Client: The target is cAMP-specific phosphodiesterase 4 from Marinilabiliaceae, possibly just one domain of it, and the binder is a 94-residue minibinder.

Target sequence: MAQILLCEDDKLIARIIGKILDNQKHQIKIVSNGTEAIEELKKDHYDLVITDMIMPGFSGLDVVRFIRRQLRSRCPILLMSGLSDKEFIRKAKKVGTTDFISKPVNIDILKRKVAHLISYSEEIEI

Starting binder: MSKREEEILEELRELNEKIEKVSKKKKSKEDFKEVKDFIKDFEKKLRKGDYTLSDLAKLYAFYEDFKDFAGSSGELKELAEEYEEAVDELASLL

In silico complex, binder last:
Amino acid sequence: MAQILLCEDDKLIARIIGKILDNQKHQIKIVSNGTEAIEELKKDHYDLVITDMIMPGFSGLDVVRFIRRQLRSRCPILLMSGLSDKEFIRKAKKVGTTDFISKPVNIDILKRKVAHLISYSEEIEI
Amino acid sequence: MSKREEEILEELRELNEKIEKVSKKKKSKEDFKEVKDFIKDFEKKLRKGDYTLSDLAKLYAFYEDFKDFAGSSGELKELAEEYEEAVDELASLL
């Protein structure tokens, strides 16, 4: 059981991801923009952050920068993006993104990546 | 694919037919054929494991306008809610 922050402005996509991850017995907090994500990260601990790249206000990469530079946290971060070119991926990894999933998001791949990243987070916490 | 997933997909097909019958002028015959064909294609993707968030989102969206839209009959609203509940249950099994 893990605490997951989901940063997604599309309410239907957030609902779907929430249902999939709830079936896996995780606790999900959903925020709809980067400002809310940053406020939530200041208040609580999360085992995984899943963020969309494009959000109102702060981008998904801005959220990654906050986690790595301000909180100085090694929390796993999964970035959902339509951008998959080599330069974007290299930049996102340099900023501190842990893993990526390209759009259109395959649900089985999403589930496997989440499970792997949560397993990694549990090892860090011990 | 589980037995319950198969049952839900059949429920969605049946609800699509009921909604078509009740909706009269609100959607064309081609709109209901689109839903039928999409459910068929979604079933294929589900068996292969290559369905996406976008696929499931589209499945949810087909009758969203009938749920809250002031001009909908009570029966049409109820059928649209049953359709969404079936999709919700399907999503919870995935």

What is the site like?

Consultant: Target L12, I13, I16, I17, V105 and I107 form a hydrophobic patch across helices and a loop, bordered by R15 and K19. The binder covers it with helix 3 and the preceding loop, while helix 4 faces the positive border. All structures and binding effects here come from prediction, not from experiment.

Client: How does the binder mutant Y51H+E64L+A80V compare with the start?

Consultant: It is predicted to improve binding greatly and becomes the incumbent, our best design so far. On helix 3, E64 has no stable contact, whereas L64 meets target L12, plausibly extending the hydrophobic interface. In the loop, H51 keeps the tyrosine's packing and backbone hydrogen bond with target I107 but loses target D108. Position 80 stays off the interface. Binder T52, L53 and Y60 gain target N106, L110 and R15 respectively, while A57 loosens from L12. No single mutation can be credited.

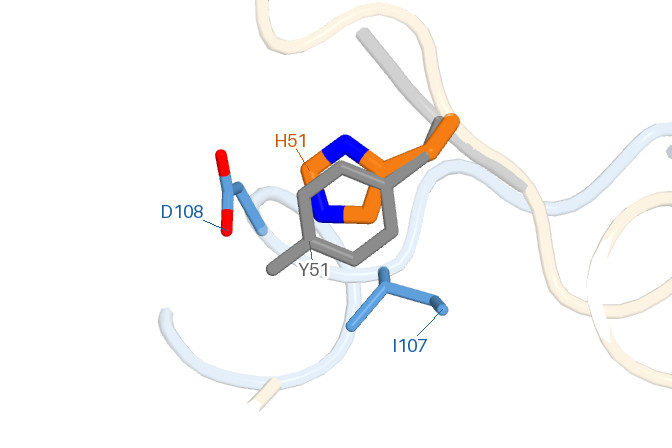
Y51H beside target I107 and D108, with the old side chain gray, the new one orange and target residues blue. In every panel, a dashed line is a polar contact in that particular model; the text follows the consensus of the predictions, so the two can differ.

Client: What about Y63W+L93V?

Consultant: The calculation favors it, so both mutations carry forward. Y63, on helix 3, has no lasting contact, and the larger W63 only grazes target R15. Position 93, on helix 4, makes no steady contact with either side chain. The contacts do little to explain the gain.

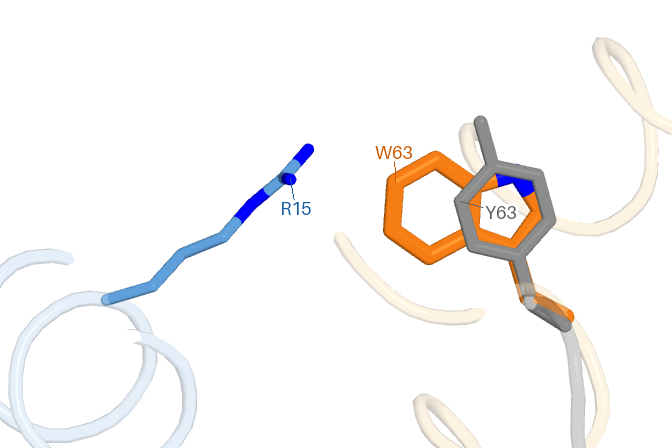
Y63W with target R15.

Client: And K24G+S73K+E81K?

Consultant: It is predicted to be neutral, and the incumbent stays. These positions, in helix 1, a loop and helix 4, do not engage the target before or after, which probably explains why the charge changes matter so little.

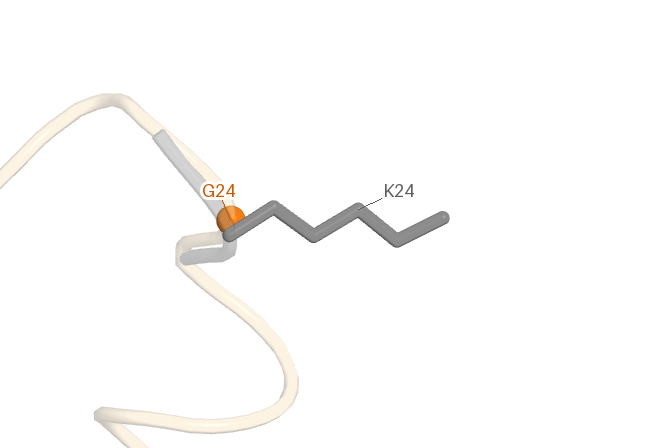
K24G, with no target residue near enough to draw.

Client: What happens with L53F+E84A+A91E?

Consultant: It is expected to be a much weaker binder and is dropped. In the incumbent, L53 on helix 3 nestles among target I13, I17, V105, I107 and L110. On helix 4, E84 forms a salt bridge with target R15, and A91 lies against target K19. The mutant has no reliable pose, so its contacts are unknown. Phenylalanine may crowd the patch, and alanine cannot form the salt bridge, but the effects are inseparable.

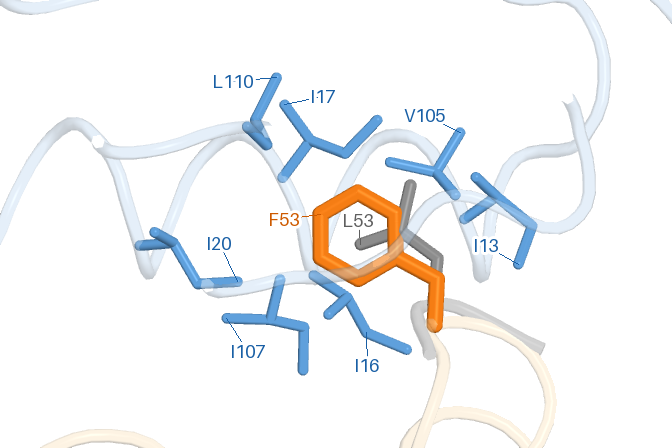
L53F among target residues including I13, I17, V105 and I107.

Client: How does E84D+D88N fare?

Consultant: The calculation strongly disfavors it, leaving the incumbent in place. Both original acids on helix 4 pair with target R15. The shorter D84 still does, but uncharged N88 loses its salt bridge and keeps only the contact with target K19. R15 may need both acids, though the shorter reach at 84 could also contribute.

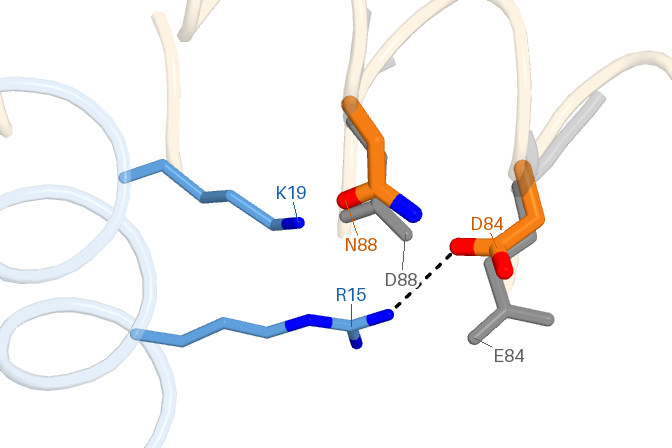
D88N and E84D with target R15 and K19.

Client: What does K25G+D50E+K67E do?

Consultant: Predicted binding is essentially unchanged, so it is not kept. Position 25 on helix 1 and position 67 on helix 3 have no stable target contact in either form. Loop residue 50 just brushes target N106 with either acid.

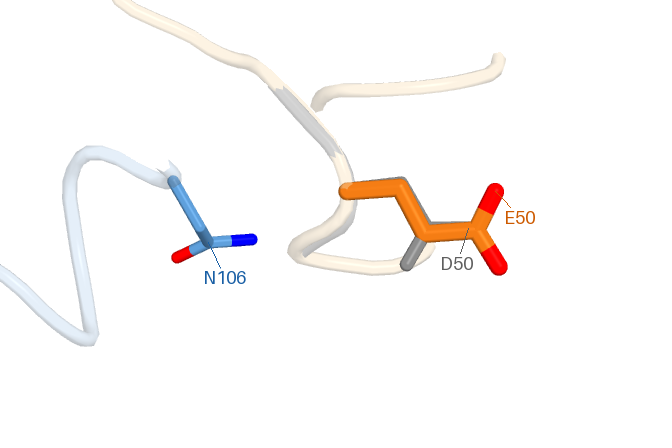
D50E near target N106.

Client: And L53F+S92D+L94A?

Consultant: This is predicted to be highly deleterious and is set aside. Besides replacing L53, it alters the binder's C-terminal end, where S92 and L94 make hydrogen bonds involving backbone atoms with target N23 and K111 respectively. No dependable pose emerges to show what survives. Both L53F mutants lose their pose, which casts suspicion on the ring, although each has other mutations.

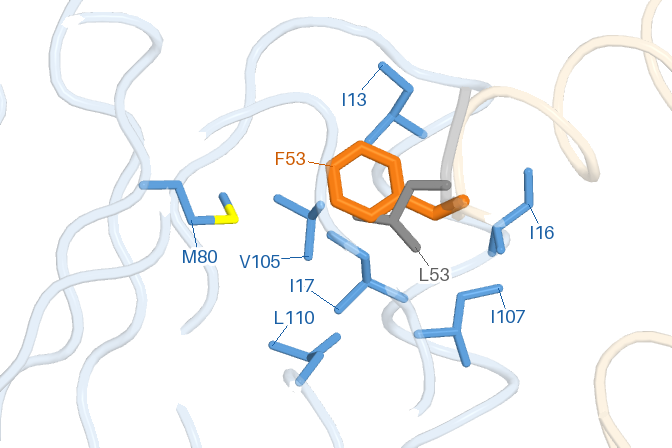
L53F with surrounding target residues, including I13, I16, I17 and L110.

Client: What about D50E+S72G?

Consultant: The calculation rates it about level with the incumbent, which stays. E50 again skims target N106, as D50 does, and loop position 72 has no steady contact as serine or glycine.

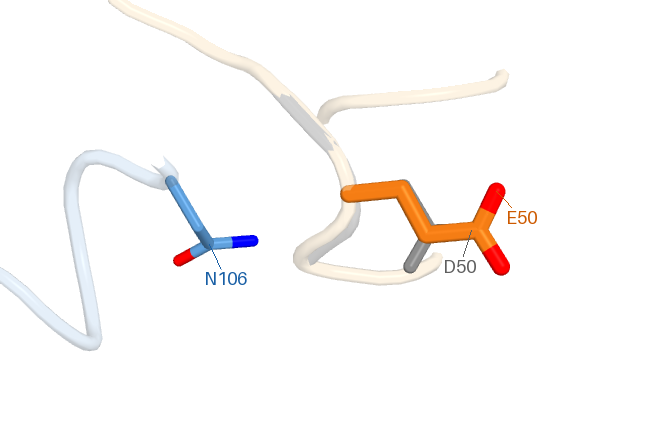
D50E alongside target N106.

Client: How about D50E+A57S+A61K?

Consultant: It is expected to be a stronger binder and becomes the incumbent. On helix 3, A61 hardly reaches target L12, whereas K61 rests against it, probably using the hydrocarbon stretch of its side chain. S57, like the alanine, only grazes target L12, I13 and I16, and E50 remains marginal at target N106. That makes K61 the likeliest contributor, though it is not isolated.

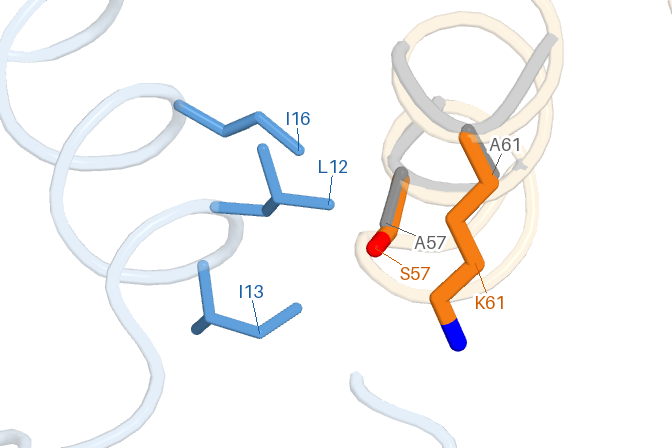
A57S and A61K with target L12, I13 and I16.

Client: What is the outcome for L53Q+E84Q+D88S?

Consultant: It is predicted to impair binding severely, and the incumbent stands. A polar glutamine replaces the leucine at the center of the target's hydrophobic patch, and both acids that pair with target R15 lose their charge. Either change could be costly, but without a trustworthy pose the new contacts cannot be read.

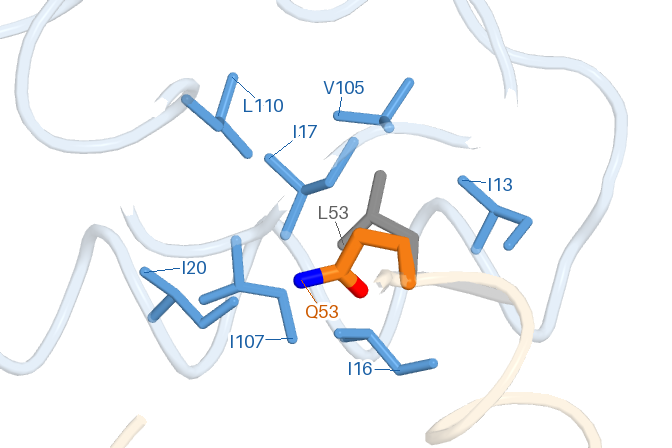
L53Q, laid onto the earlier design's pose, among target residues including I13, I16, I17 and V105.

Client: And L56T+D88S+A91D?

Consultant: This mutant is heavily disfavored by the calculation and is not adopted. L56 on helix 3 spans target I16 and I107, while the smaller, more polar threonine reaches only I16. S88 hydrogen-bonds to target K19 but gives up the salt bridge with R15. D91 touches K19, as the alanine does, without forming a salt bridge. The new polar contact apparently cannot offset the lost packing and charge pairing.

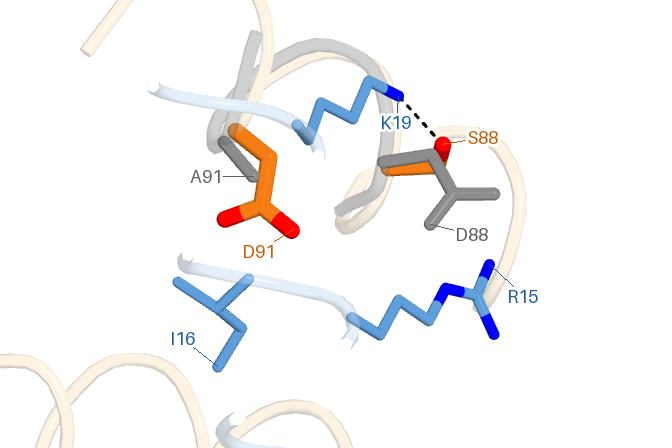
A91D and D88S with target R15, I16 and K19.

Client: What does T52A+Y60H give?

Consultant: A much weaker binder is expected, so neither mutation is kept. T52 in the loop lies along target P104, V105 and N106, and alanine retains only P104. H60 on helix 3 still meets target L12, R15 and I16, but its smaller, more polar ring may cover them less well than tyrosine. Either mutation or both could be responsible.

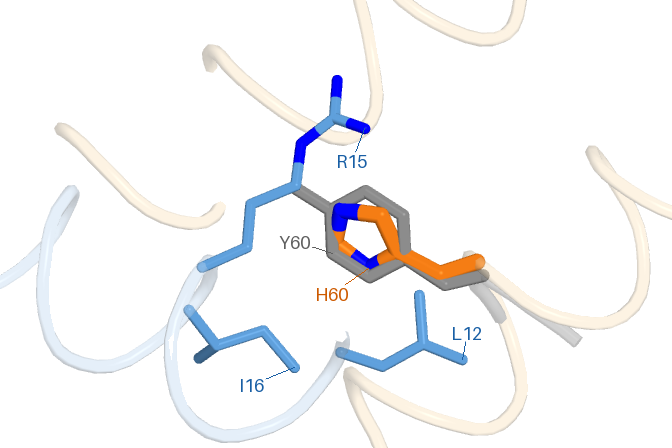
Y60H with target L12, R15 and I16.

Client: What about E84A+A91K?

Consultant: It is predicted to be very deleterious, and the incumbent remains. A84 loses the salt bridge with target R15. K91 keeps target K19 and adds contact with I16 and a backbone hydrogen bond with N23. However, binder D88 loses both R15 and K19, and L53 loses I16. Removing an acid and adding a lysine beside the target's positive border may unsettle the neighboring contacts.

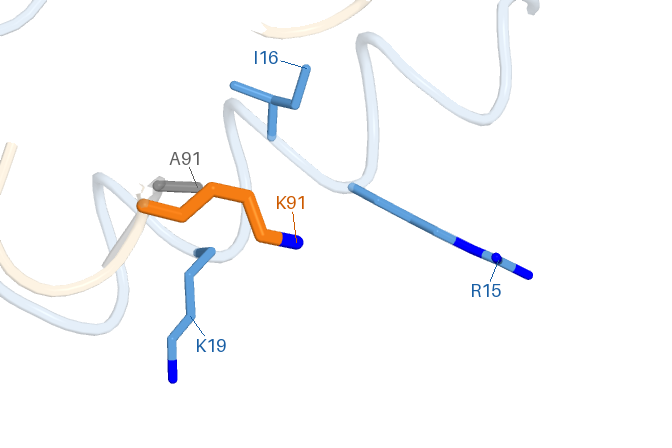
A91K with target R15, I16 and K19.

Client: How does Y60D+E84W compare?

Consultant: The calculation disfavors it by a wide margin, so it is discarded. D60 gains a salt bridge with target R15 but abandons the tyrosine's packing against L12 and I16. W84 leans on R15 in place of the glutamate's salt bridge, and binder L53 again loses target I16. The inference is that aromatic and acid cannot trade places, because position 60 also has hydrophobic surface to cover.

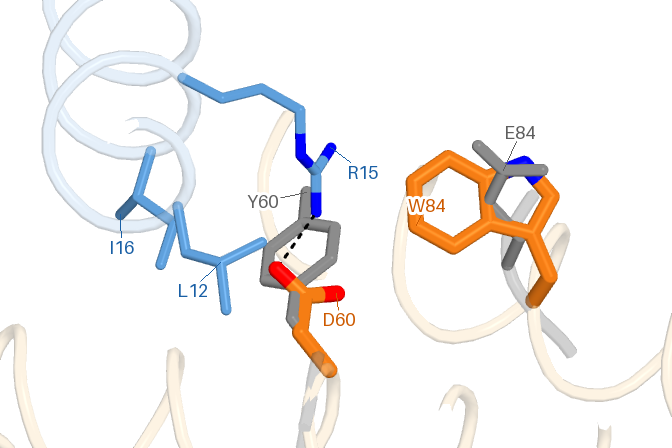
Y60D and E84W with target L12, R15 and I16.

Client: And L53Y+L64F+S92T?

Consultant: Predicted binding is sharply impaired, and the incumbent is retained. Y53 keeps target I13, I17 and V105, including the backbone hydrogen bond with V105, but loses I16, I107 and L110. F64 still meets target L12, and T92 preserves the bond with target N23. The visible losses lie at 53, suggesting that a flat ring fits there less well than branched leucine.

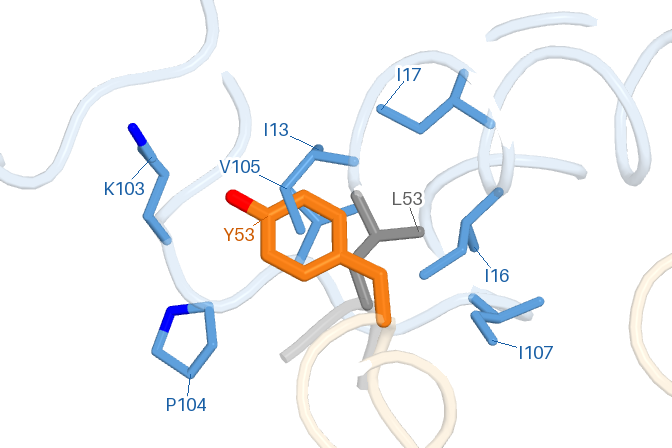
L53Y among target residues including I13, I16, V105 and I107.

Client: What happens with F69I+V80A+E85D?

Consultant: It is predicted to be neutral and is not carried forward. Position 69 on helix 3 and positions 80 and 85 on helix 4 have no stable target contact either way. Since alanine returns at 80 without apparent cost, A80V probably contributes little to the first mutant's gain.

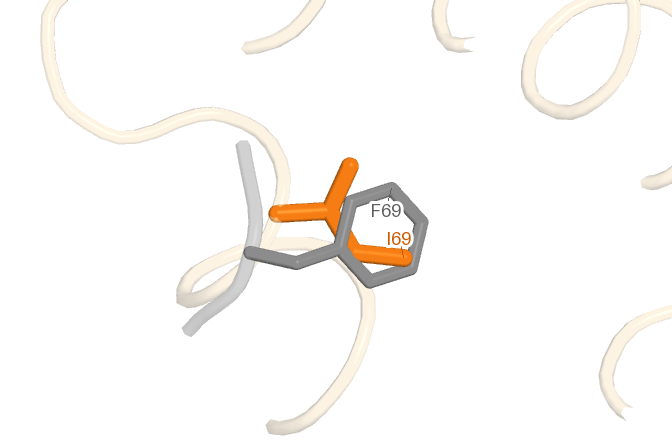
F69I, with no target residue within drawing range.

Client: What about H51M+K61E?

Consultant: It is expected to be a weaker binder, so the incumbent holds. M51 preserves the histidine's packing and backbone hydrogen bond with target I107. E61 only brushes target L12, where the longer lysine makes proper contact, and binder L53 loses target I16. This fits a useful role for K61, though H51M may share the blame.

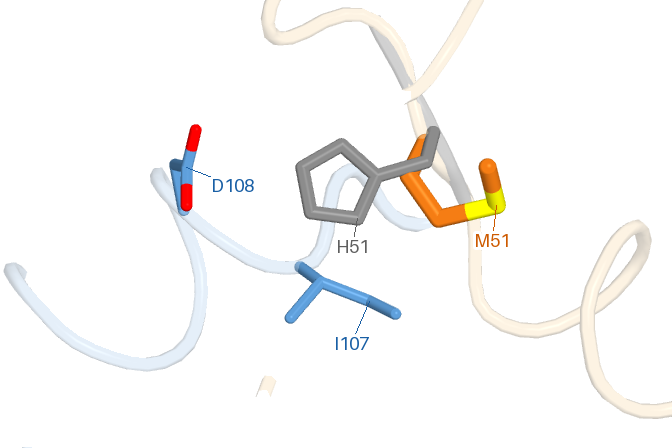
H51M with target I107 and D108.

Client: Which design is best overall?

Consultant: The one carrying D50E+Y51H+A57S+A61K+Y63W+E64L+A80V+L93V. It is predicted to bind far better than the start, and its interface is modelled with confidence.

Final binder: MSKREEEILEELRELNEKIEKVSKKKKSKEDFKEVKDFIKDFEKKLRKGEHTLSDLSKLYKFWLDFKDFAGSSGELKELVEEYEEAVDELASVL

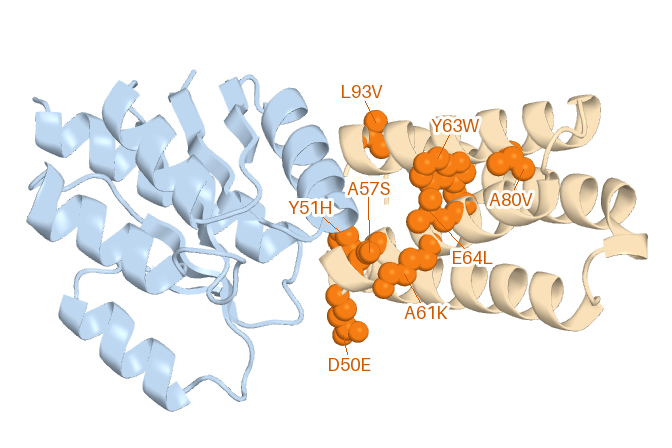
The final complex, with the target pale blue, the binder pale orange and side chains that differ from the start as orange spheres.

Client: So what does this target want from a binder?

Consultant: The predictions favor a hydrophobic center with an acidic flank, bearing in mind that every mutant combines several changes. At the center, they favor binder L53 among the target's aliphatic side chains, L56 across target I16 and I107, and the large ring of Y60 over target L12, R15 and I16. Side chains with enough hydrocarbon to reach target L12, such as K61 and L64, appear to add to this.

The binder loop holds target residues 104 to 107 through T52's side chain and backbone hydrogen bonds at 49, 51 and 53. On helix 4, the predictions favor E84 and D88 paired with target R15, and a small A91 beside target K19, while S92 and L94 secure the edge at target N23 and K111.

They argue against aromatic or polar residues at 53, smaller side chains at 52, 56 and 60, a charge at 91, and weakening either acid's pairing with R15. Changes away from the interface mostly leave predicted binding as it is.